# Tuning a minibinder against the putative peroxiredoxin Bcp

The starting design is a 69-residue minibinder that meets its target, the putative peroxiredoxin Bcp, with two helices and the loop between them. All structures and binding outcomes here come from computational prediction, not laboratory measurement.

Target sequence: MESAPAFCLKNQDEAEICLRDLKGAWIILYFYPKDSTPGCTQEACDFTESLPRFETLQAIVLGVSPDSPRSHQNFIAKSDLKITLLSDPTKEVAKAFGAWGEKKLYGKVSEGIIRSTFIIDPQGRIAHAWRRVKVAGHAKEVLETLEKLQKS

Starting binder: DEIEEAIKEIEEQAEFIIKLIKFGIYGSKSMLKVLFKRLKRTIKELEFLLFNDKGGKKKKKKKKKKKKR

Predicted complex (target, then binder):
């Protein structure tokens, strides 16, 4: 297994969260393009719904986007989210995880955040990765995969 | 051994709860209570192992005195 890139990012309350301080817990780290859009809202709501199950498995759920902490506060309040959101305005962390790349829409190519999810084990290693995620059913799949990883 | 594994599990559960509180990353107060109940149960399991894992065949006699509330 490969070690996850190190990071320290501000949460929605402007408190710094560093990956190194969370070692010992499992981490569900997911990258999404932008607050308050339909797909990103559904994804965050799905993870919120499953959060008690993740916490019972000693896993922390962290969402990452380029949006500001204030935007994250608004997103949390509007959608009644219970997960922690981290601000990556330079997209440096998304790029380090490979959650950045080319997107095509109607034949046009641009760059942006690629919806991705990583399970990071208690030793700070990437135990599983999803890239170019489809939102439907994803949070449940992540939970099931975490359960399997903890059994091995 | 079972005692060392129980100590490790207690440490892991406690550190997890501490991380949730310290960084404000818990989902709800009711979930913190559930996690705390699990920690208490694991500590009781360690107590059982310590009083019944003294390397003797007399472990089962001490179980009867430990069933009181």
């Amino acid at each position: 297994m490969e070690s996850a890139p190190a990071f320290c990012l501000k949460n929605q309350d402007e408190a710094e969260i560093c990956l190194r301080d969370l070692k010992g817990a499992w981490i569900i780290l997911y990258f999404y393009p932008k607050d308050s859009t339909p797909g990103c809202t559904q994804e965050a709501c799905d993870f919120t719904e499953s959060l008690p199950r993740f916490e019972t498995l000693q896993a922390i759920v962290l969402g990452v986007s380029p949006d500001s902490p204030r935007s994250h506060q608004n997103f949390i309040a509007k959608s009644d989210l219970k997960i922690t959101l981290l601000s990556d305005p330079t997209k440096e962390v998304a790029k380090a995880f490979g959650a950045w790349g080319e997107k095509k829409l109607y034949g046009k190519v641009s760059e942006g955040i690629i919806r991705s999810t990583f399970i990071i084990d208690p030793q700070g290693r990437i135990a599983h990765a999803w890239r170019r995620v489809k939102v439907a059913g994803h949070a449940k799949e992540v939970l099931e995969t975490l359960e399997k990883l903890q059994k091995s | 051994d079972e005692i060392e594994e129980a100590i490790k599990e207690i440490e892991e559960q406690a550190e997890f709860i501490i991380k949730l509180i310290k960084f404000g990353i818990y989902g709800s107060k009711s979930m913190l209570k559930v996690l705390f109940k699990r920690l208490k149960r694991t500590i009781k399991e360690l107590e059982f192992l310590l009083f019944n894992d003294k390397g003797g065949k007399k472990k089962k006699k001490k179980k009867k005195k430990k069933k009181k509330r």

The binder's first helix presents Phe16, Lys19, Leu20 and Phe23 to a largely nonpolar patch around the target's Leu22 and Ile60. In the binder's loop, Ile25 meets the same patch, and the Gly27 backbone hydrogen-bonds to target Glu55. From the second helix, Met31 and Arg38 reach a target helix carrying Pro52, Glu55 and Thr56.

Each mutant is compared with the baseline, the best design so far. Mutations are always in the binder.

## 1. Leucine 20 to tyrosine

Leu20, in the first helix, rests against target Ile60. Can the tyrosine mutant out-bind the baseline?

Prediction: No, it falls far short.

The model cannot place this mutant reliably on the target. Tyrosine's rigid ring and hydroxyl may be too bulky or too polar for the spot leucine occupies.

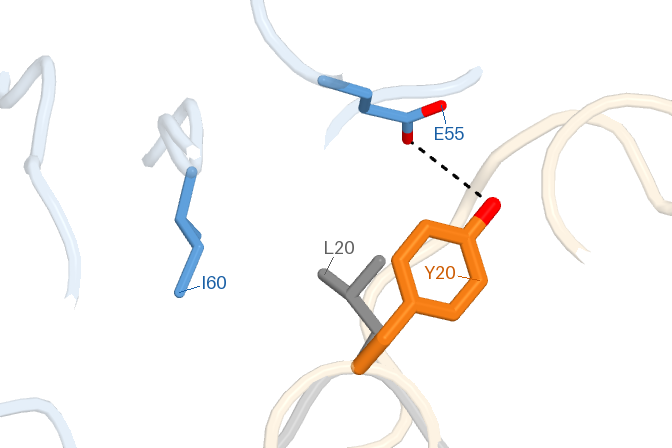
Leucine 20 to tyrosine near target Glu55 and Ile60, with the old side chain gray, the new one orange and target residues blue. Only one of the repeated predictions is pictured each time, with dashes for its possible hydrogen bonds; only those that persist from model to model count as bonds in the text.

## 2. Phenylalanine 16 to histidine

Phe16, one helical turn from Leu20, lies against the target's Ala25, Glu55, Gln58, Ala59 and Ile60. Is this binder improved by histidine?

Prediction: It appears not; binding worsens sharply.

No trustworthy arrangement of the complex emerges. Histidine keeps a flat ring, but a smaller, more polar one that probably covers this surface poorly.

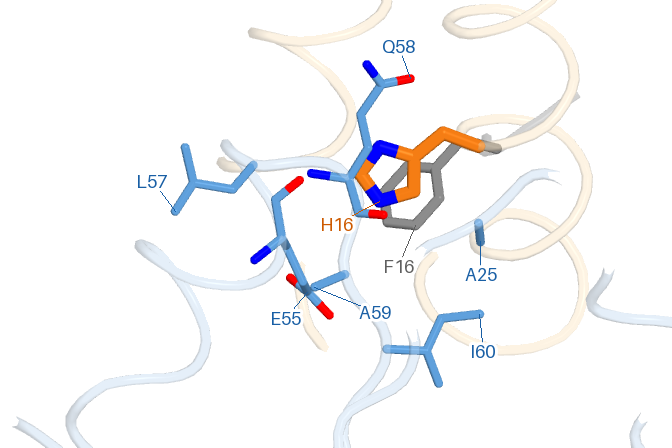
Phenylalanine 16 to histidine, laid onto the earlier pose, with target Ala25, Glu55, Leu57, Gln58, Ala59 and Ile60.

## 3. Phenylalanine 16 to arginine

Target Glu55, among the residues Phe16 touches, is acidic, while arginine is positively charged. Should this mutation be carried forward?

Prediction: No; it seems to undermine binding severely.

Again the binder's placement is uncertain. Any attraction to Glu55 apparently fails to repay losing the ring and bringing a charge against nonpolar residues.

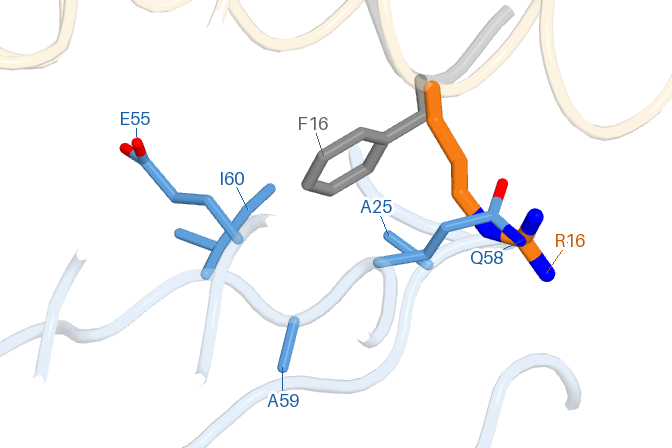
Phenylalanine 16 to arginine, laid onto the earlier pose, with target Ala25, Glu55 and Gln58 to Ile60.

## 4. Isoleucine 25 to leucine

Ile25, in the binder's loop, contacts Ile60 and Thr84 on the target's strands. Briefly, what does leucine do to binding?

Prediction: It improves it greatly, and this mutant becomes the baseline.

Leu25 keeps both contacts and adds target Leu22. Leucine is the same size as isoleucine but branches farther from the backbone, which may fit this patch better.

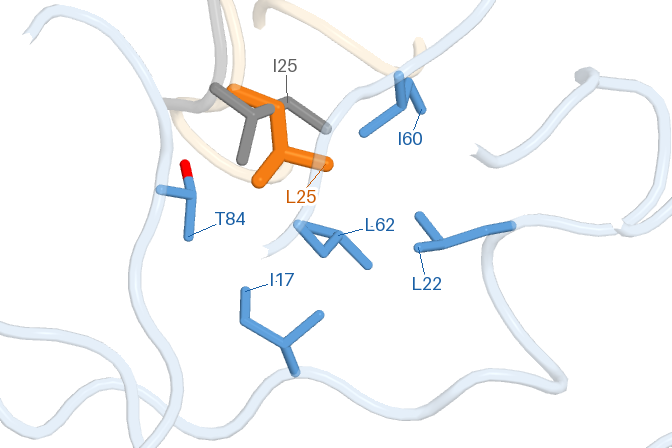
Isoleucine 25 to leucine, with target Ile17, Leu22, Ile60, Leu62 and Thr84.

## 5. Phenylalanine 23 to tyrosine

Phe23, late in the first helix, leans on target Asp21 and Leu22. Can the tyrosine mutant out-bind the baseline?

Prediction: No, it ties, so phenylalanine stays.

Tyr23 touches the same two residues. The shared ring probably does the work, with the hydroxyl adding little.

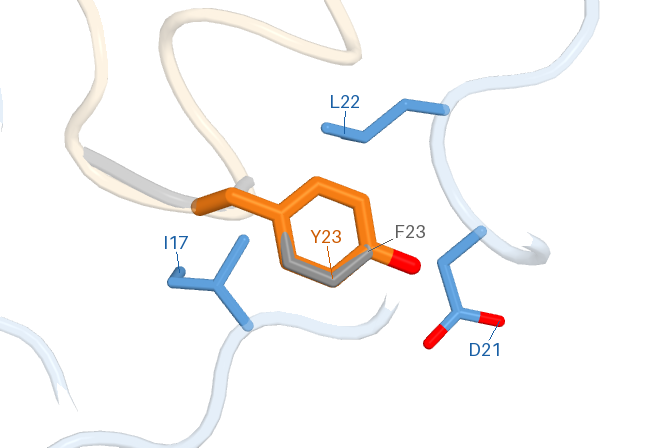
Phenylalanine 23 to tyrosine, with target Ile17, Asp21 and Leu22.

## 6. Glutamate 15 to glutamine

Glu15, in the first helix, has no lasting contact with the target. Is this binder improved by its uncharged counterpart?

Prediction: It appears not; binding is essentially unchanged, and the baseline stands.

Gln15 also stays clear of the target, so removing the charge seems to matter little here.

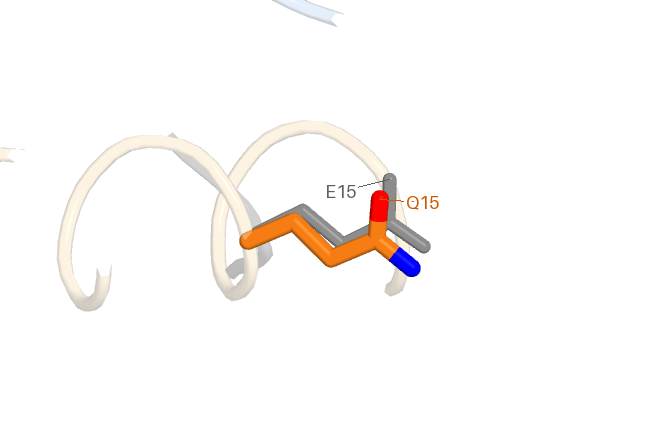
Glutamate 15 to glutamine, with no target residue close enough to draw.

## 7. Phenylalanine 16 to glutamine, phenylalanine 23 to tyrosine, arginine 38 to glutamate

Both phenylalanines hold the contacts just described, while Arg38 lies against target Thr56 and hydrogen-bonds to its backbone. Should this trio be carried forward?

Prediction: No; it seems to weaken binding drastically.

The binder shifts. Gln16 only grazes target Gly24 and Ala25, Tyr23 moves to target Ile17, and Glu38 hydrogen-bonds to target Gln58. Binder Lys19 and Leu25 both lose target Leu22, and new bonds elsewhere evidently do not compensate. Earlier mutants make losing Phe16 a plausible cause, but its share is not isolated.

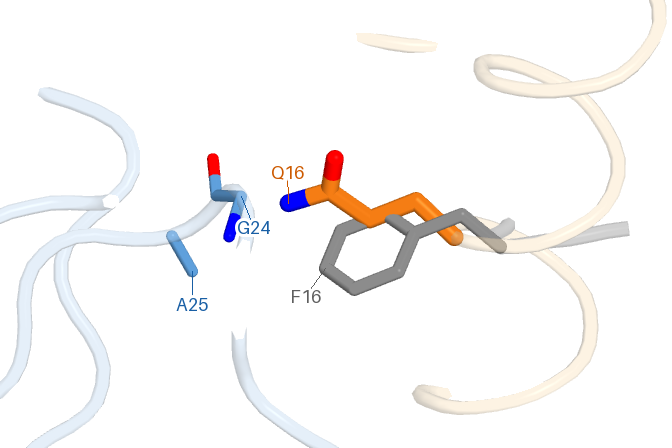
Phenylalanine 16 to glutamine, with the old binder laid onto the new pose, beside target Gly24 and Ala25.

## 8. Alanine 6 to valine, glutamate 12 to asparagine, glutamate 15 to glutamine

All three sit in the first helix. Ala6 and Glu15 have no regular target partner, and Glu12 brushes target Gln58. How does the combination affect binding?

Prediction: It improves it, and all three mutations join the baseline.

Val6 stays away from the target, and Asn12 still only brushes Gln58. Gln15 now touches target Gly24 and hydrogen-bonds to its backbone, while binder Glu9 bonds to Gln58. These bonds may help, but glutamine 15 alone was neutral, so no single mutation earns the credit.

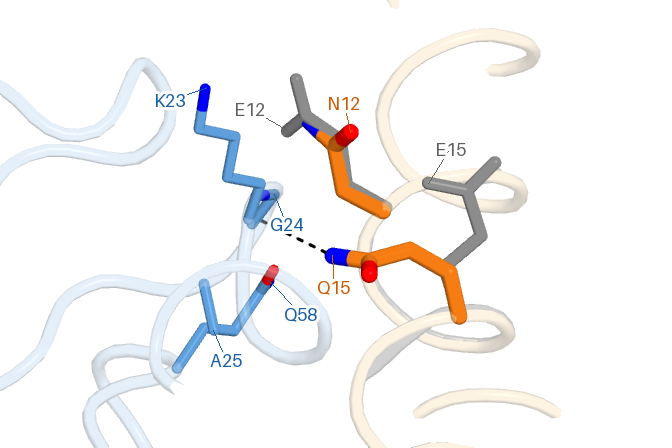
Glutamate 15 to glutamine and glutamate 12 to asparagine, with target Lys23, Gly24, Ala25 and Gln58.

## 9. Glutamate 9 to aspartate, lysine 19 to valine, arginine 38 to proline

Glu9 hydrogen-bonds to target Gln58. Lys19 lies along target Leu22 and bonds to the backbone of target Lys23, and Arg38 holds target Thr56. Can this mutant out-bind the baseline?

Prediction: No, it falls short.

Val19 keeps Leu22, but all three hydrogen bonds disappear. Binder Gln15 also loses target Gly24, and binder Phe23 loses Leu22. Aspartate may be too short to reach, and proline may distort the second helix; the effects cannot be separated.

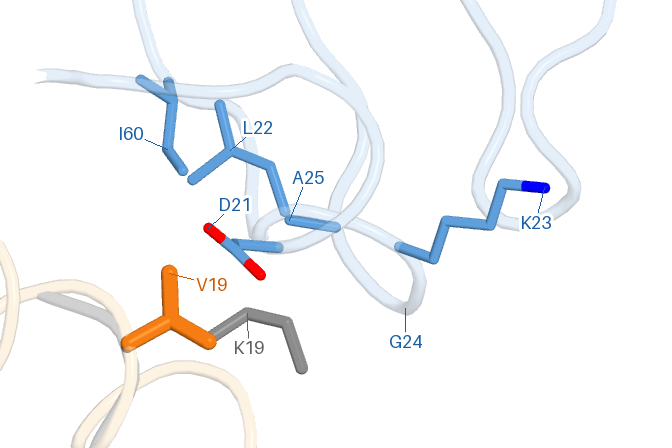
Lysine 19 to valine, with target Asp21 to Ala25 and Ile60.

## 10. Lysine 19 to isoleucine

Lys19 still touches target Leu22 and bonds to the target's Lys23 backbone. Is this binder improved by isoleucine, which has no polar tip?

Prediction: It appears so; binding strengthens, giving a new baseline.

Ile19 keeps Leu22 and gives up the bond, while binder Gln15 switches its hydrogen bond from target Gly24 to the Lys23 backbone. Binder Glu9 loses target Gln58, and binder Leu25 loses Leu22, so the contacts alone do not explain the gain. A nonpolar side chain may simply suit Leu22 better; valine's effect was obscured by its companion mutations.

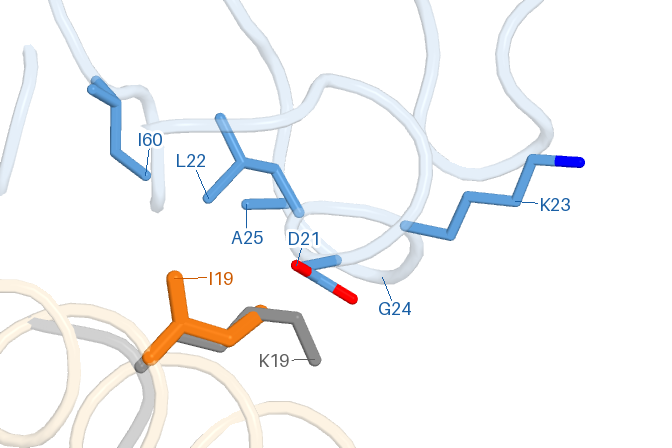
Lysine 19 to isoleucine, with target Asp21 to Ala25 and Ile60.

## 11. Lysine 66 to alanine

Lys66 belongs to the lysine-rich tail and makes no consistent target contact. Should alanine be carried forward?

Prediction: It is optional; binding seems unaffected, and lysine is retained.

Ala66 finds no partner either, suggesting that this position contributes little to the interface.

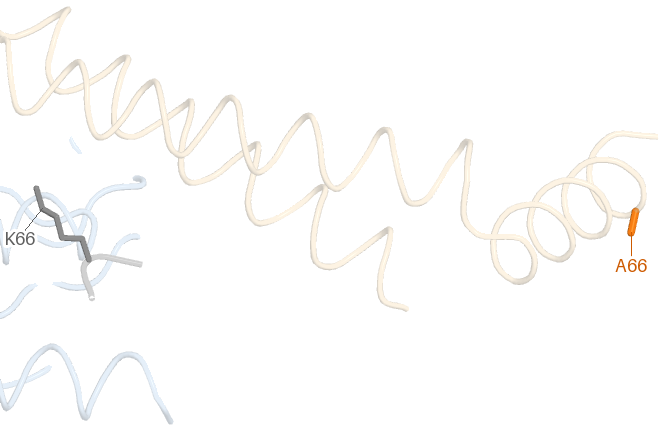
Lysine 66 to alanine, with the old binder laid onto the new pose and no target residue close enough to draw.

## 12. Tyrosine 26 to leucine, methionine 31 to isoleucine, arginine 38 to lysine

Tyr26, in the loop, skims target Glu55 and Lys82. Met31 spans target Pro52, Glu55 and Thr56, and Arg38 bonds to the Thr56 backbone. In short, what happens to binding?

Prediction: It is impaired.

Leu26 skims only Glu55, and Ile31 retains only Glu55. Lys38 loses the bond, lightly touching target Thr56 and Gln58. The shorter side chains probably cover the target helix less well, though no one mutation can be blamed.

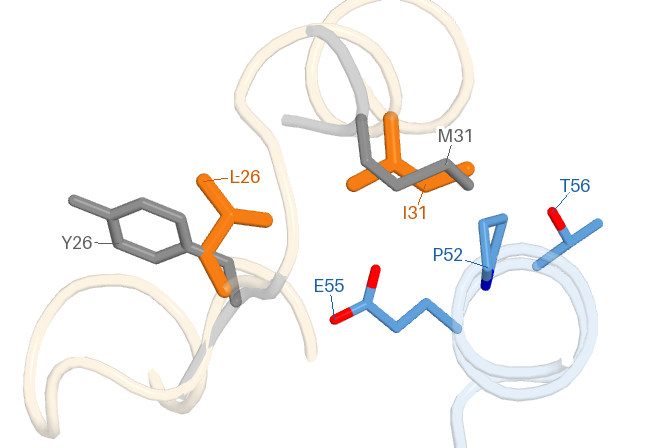
Methionine 31 to isoleucine and tyrosine 26 to leucine, with target Pro52, Glu55 and Thr56.

## 13. Leucine 20 to phenylalanine

Leu20 still sits against target Ile60. Can a ring without tyrosine's hydroxyl let the mutant out-bind the baseline?

Prediction: No, it falls well behind, by a wide margin.

The model finds no dependable placement. Since both aromatic replacements fare badly, bulk or shape is a likelier problem than polarity.

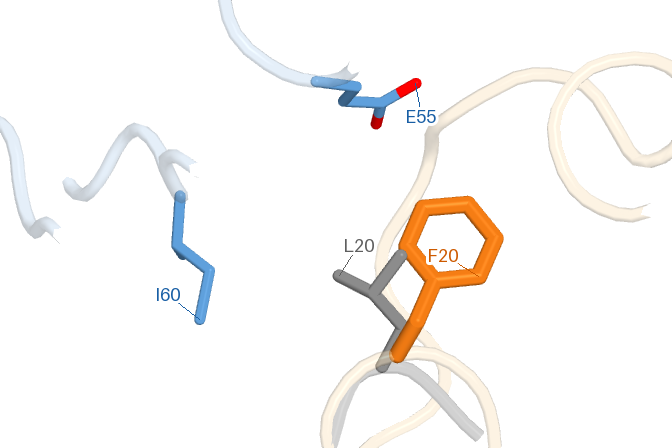
Leucine 20 to phenylalanine, with target Glu55 and Ile60.

## 14. Leucine 50 to lysine

Leu50, far along the second helix, does not engage the target. Is this binder improved by lysine?

Prediction: It appears not; binding stays about level, so leucine remains.

Lys50 makes no stable contact, which probably explains why its charge is tolerated. Binder Glu9 regains its bond to target Gln58 without evident benefit.

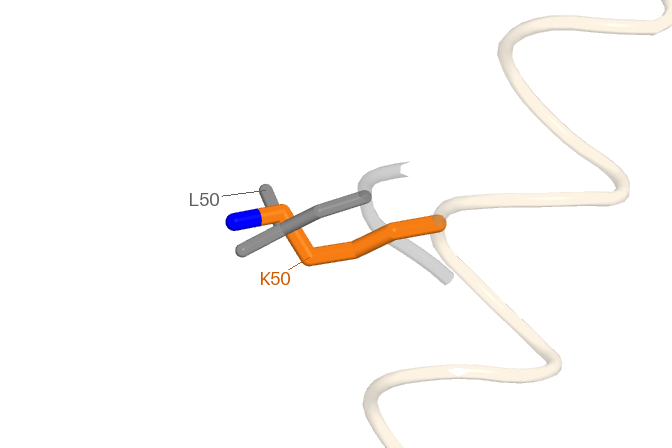
Leucine 50 to lysine, with no target residue close enough to draw.

## 15. Phenylalanine 16 to histidine, on the current baseline

Phe16 retains its original partners, though the binder around it has changed. Should histidine be carried forward this time?

Prediction: No; it seems to reduce binding, though less severely than before.

His16 touches target Glu55, Gln58 and Ala59, bonding to the Ala59 backbone, but loses Ala25 and Ile60. Elsewhere, binder Glu9, Ile19 and Leu35 gain target Gln58, Ile60 and Glu55, respectively. These additions apparently cannot replace the larger ring's nonpolar coverage.

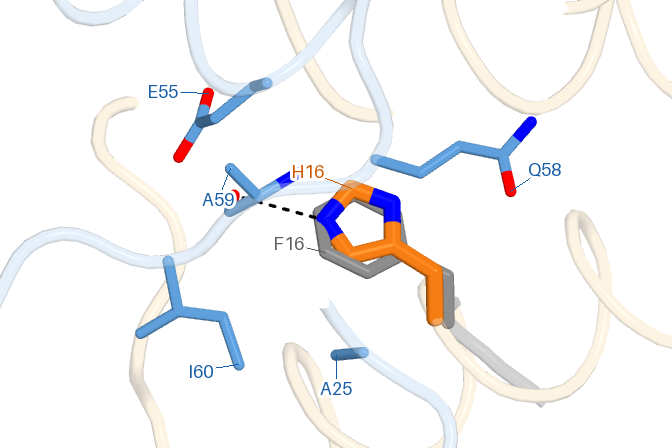
Phenylalanine 16 to histidine, with target Ala25, Glu55 and Gln58 to Ile60.

## 16. Phenylalanine 16 to leucine

Phe16 bridges target Ala25 and the stretch from Glu55 to Ile60. Leucine is also nonpolar, but smaller and not flat. What does it do to binding?

Prediction: It impairs it heavily.

The binder shifts, and Leu16 settles against target Leu22, Gly24 and Ala25. Other contacts rearrange, with binder Gln15, Ile19 and Phe23 losing target Lys23, Leu22 and Asp21, respectively. Taken together, the replacements suggest that position 16 needs a broad, flat, nonpolar side chain.

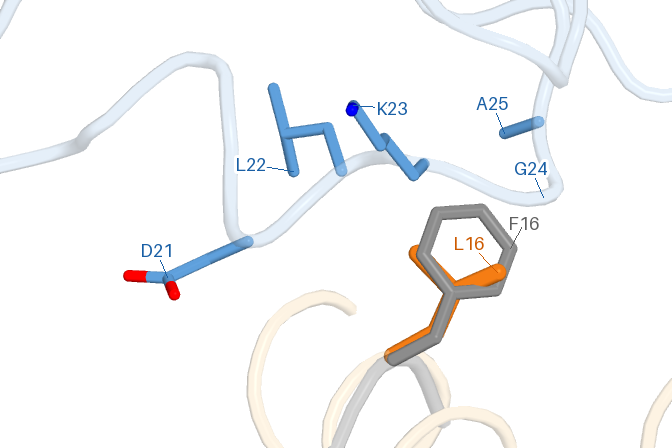
Phenylalanine 16 to leucine, with the old binder laid onto the new pose, beside target Asp21 to Ala25.

## What this target wants

The best design is mutant 10, which carries Val6, Asn12, Gln15, Ile19 and Leu25. Its interface is modelled with confidence, and its predicted binding is far better than the starting design's.

Final binder: DEIEEVIKEIENQAQFIIILIKFGLYGSKSMLKVLFKRLKRTIKELEFLLFNDKGGKKKKKKKKKKKKR

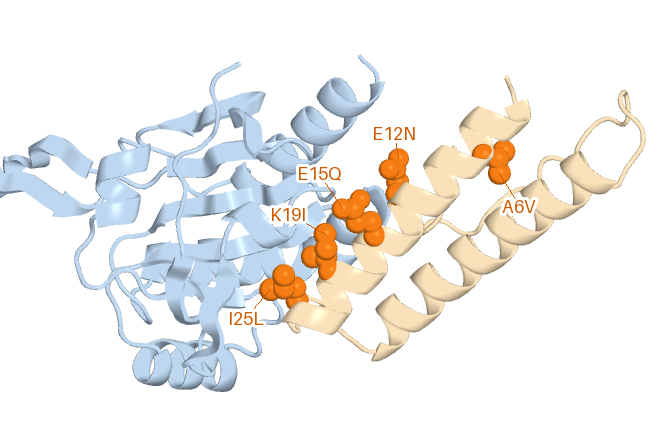
The final complex, with the target pale blue, the binder pale orange and side chains that differ from the start as orange spheres.

The predictions favor a closely fitted nonpolar core around target Leu22 and Ile60. On the binder, that means phenylalanine at 16, isoleucine over lysine at 19, leucine at 20 and leucine over isoleucine at 25. Position 23 accepts phenylalanine or tyrosine.

Around this core, the binder's Gln13 backbone bonds to target Gln58, Gln15 to the target's Lys23 backbone, and the Gly27 backbone to target Glu55. The predictions also favor keeping the long Met31 and Arg38 against the target helix, although these were changed only in combinations. Binder positions 50 and 66 seem to matter little.

The changes to avoid, by these predictions, are aromatic rings at 20 and smaller, polar or charged residues at 16, even when they bring a new hydrogen bond.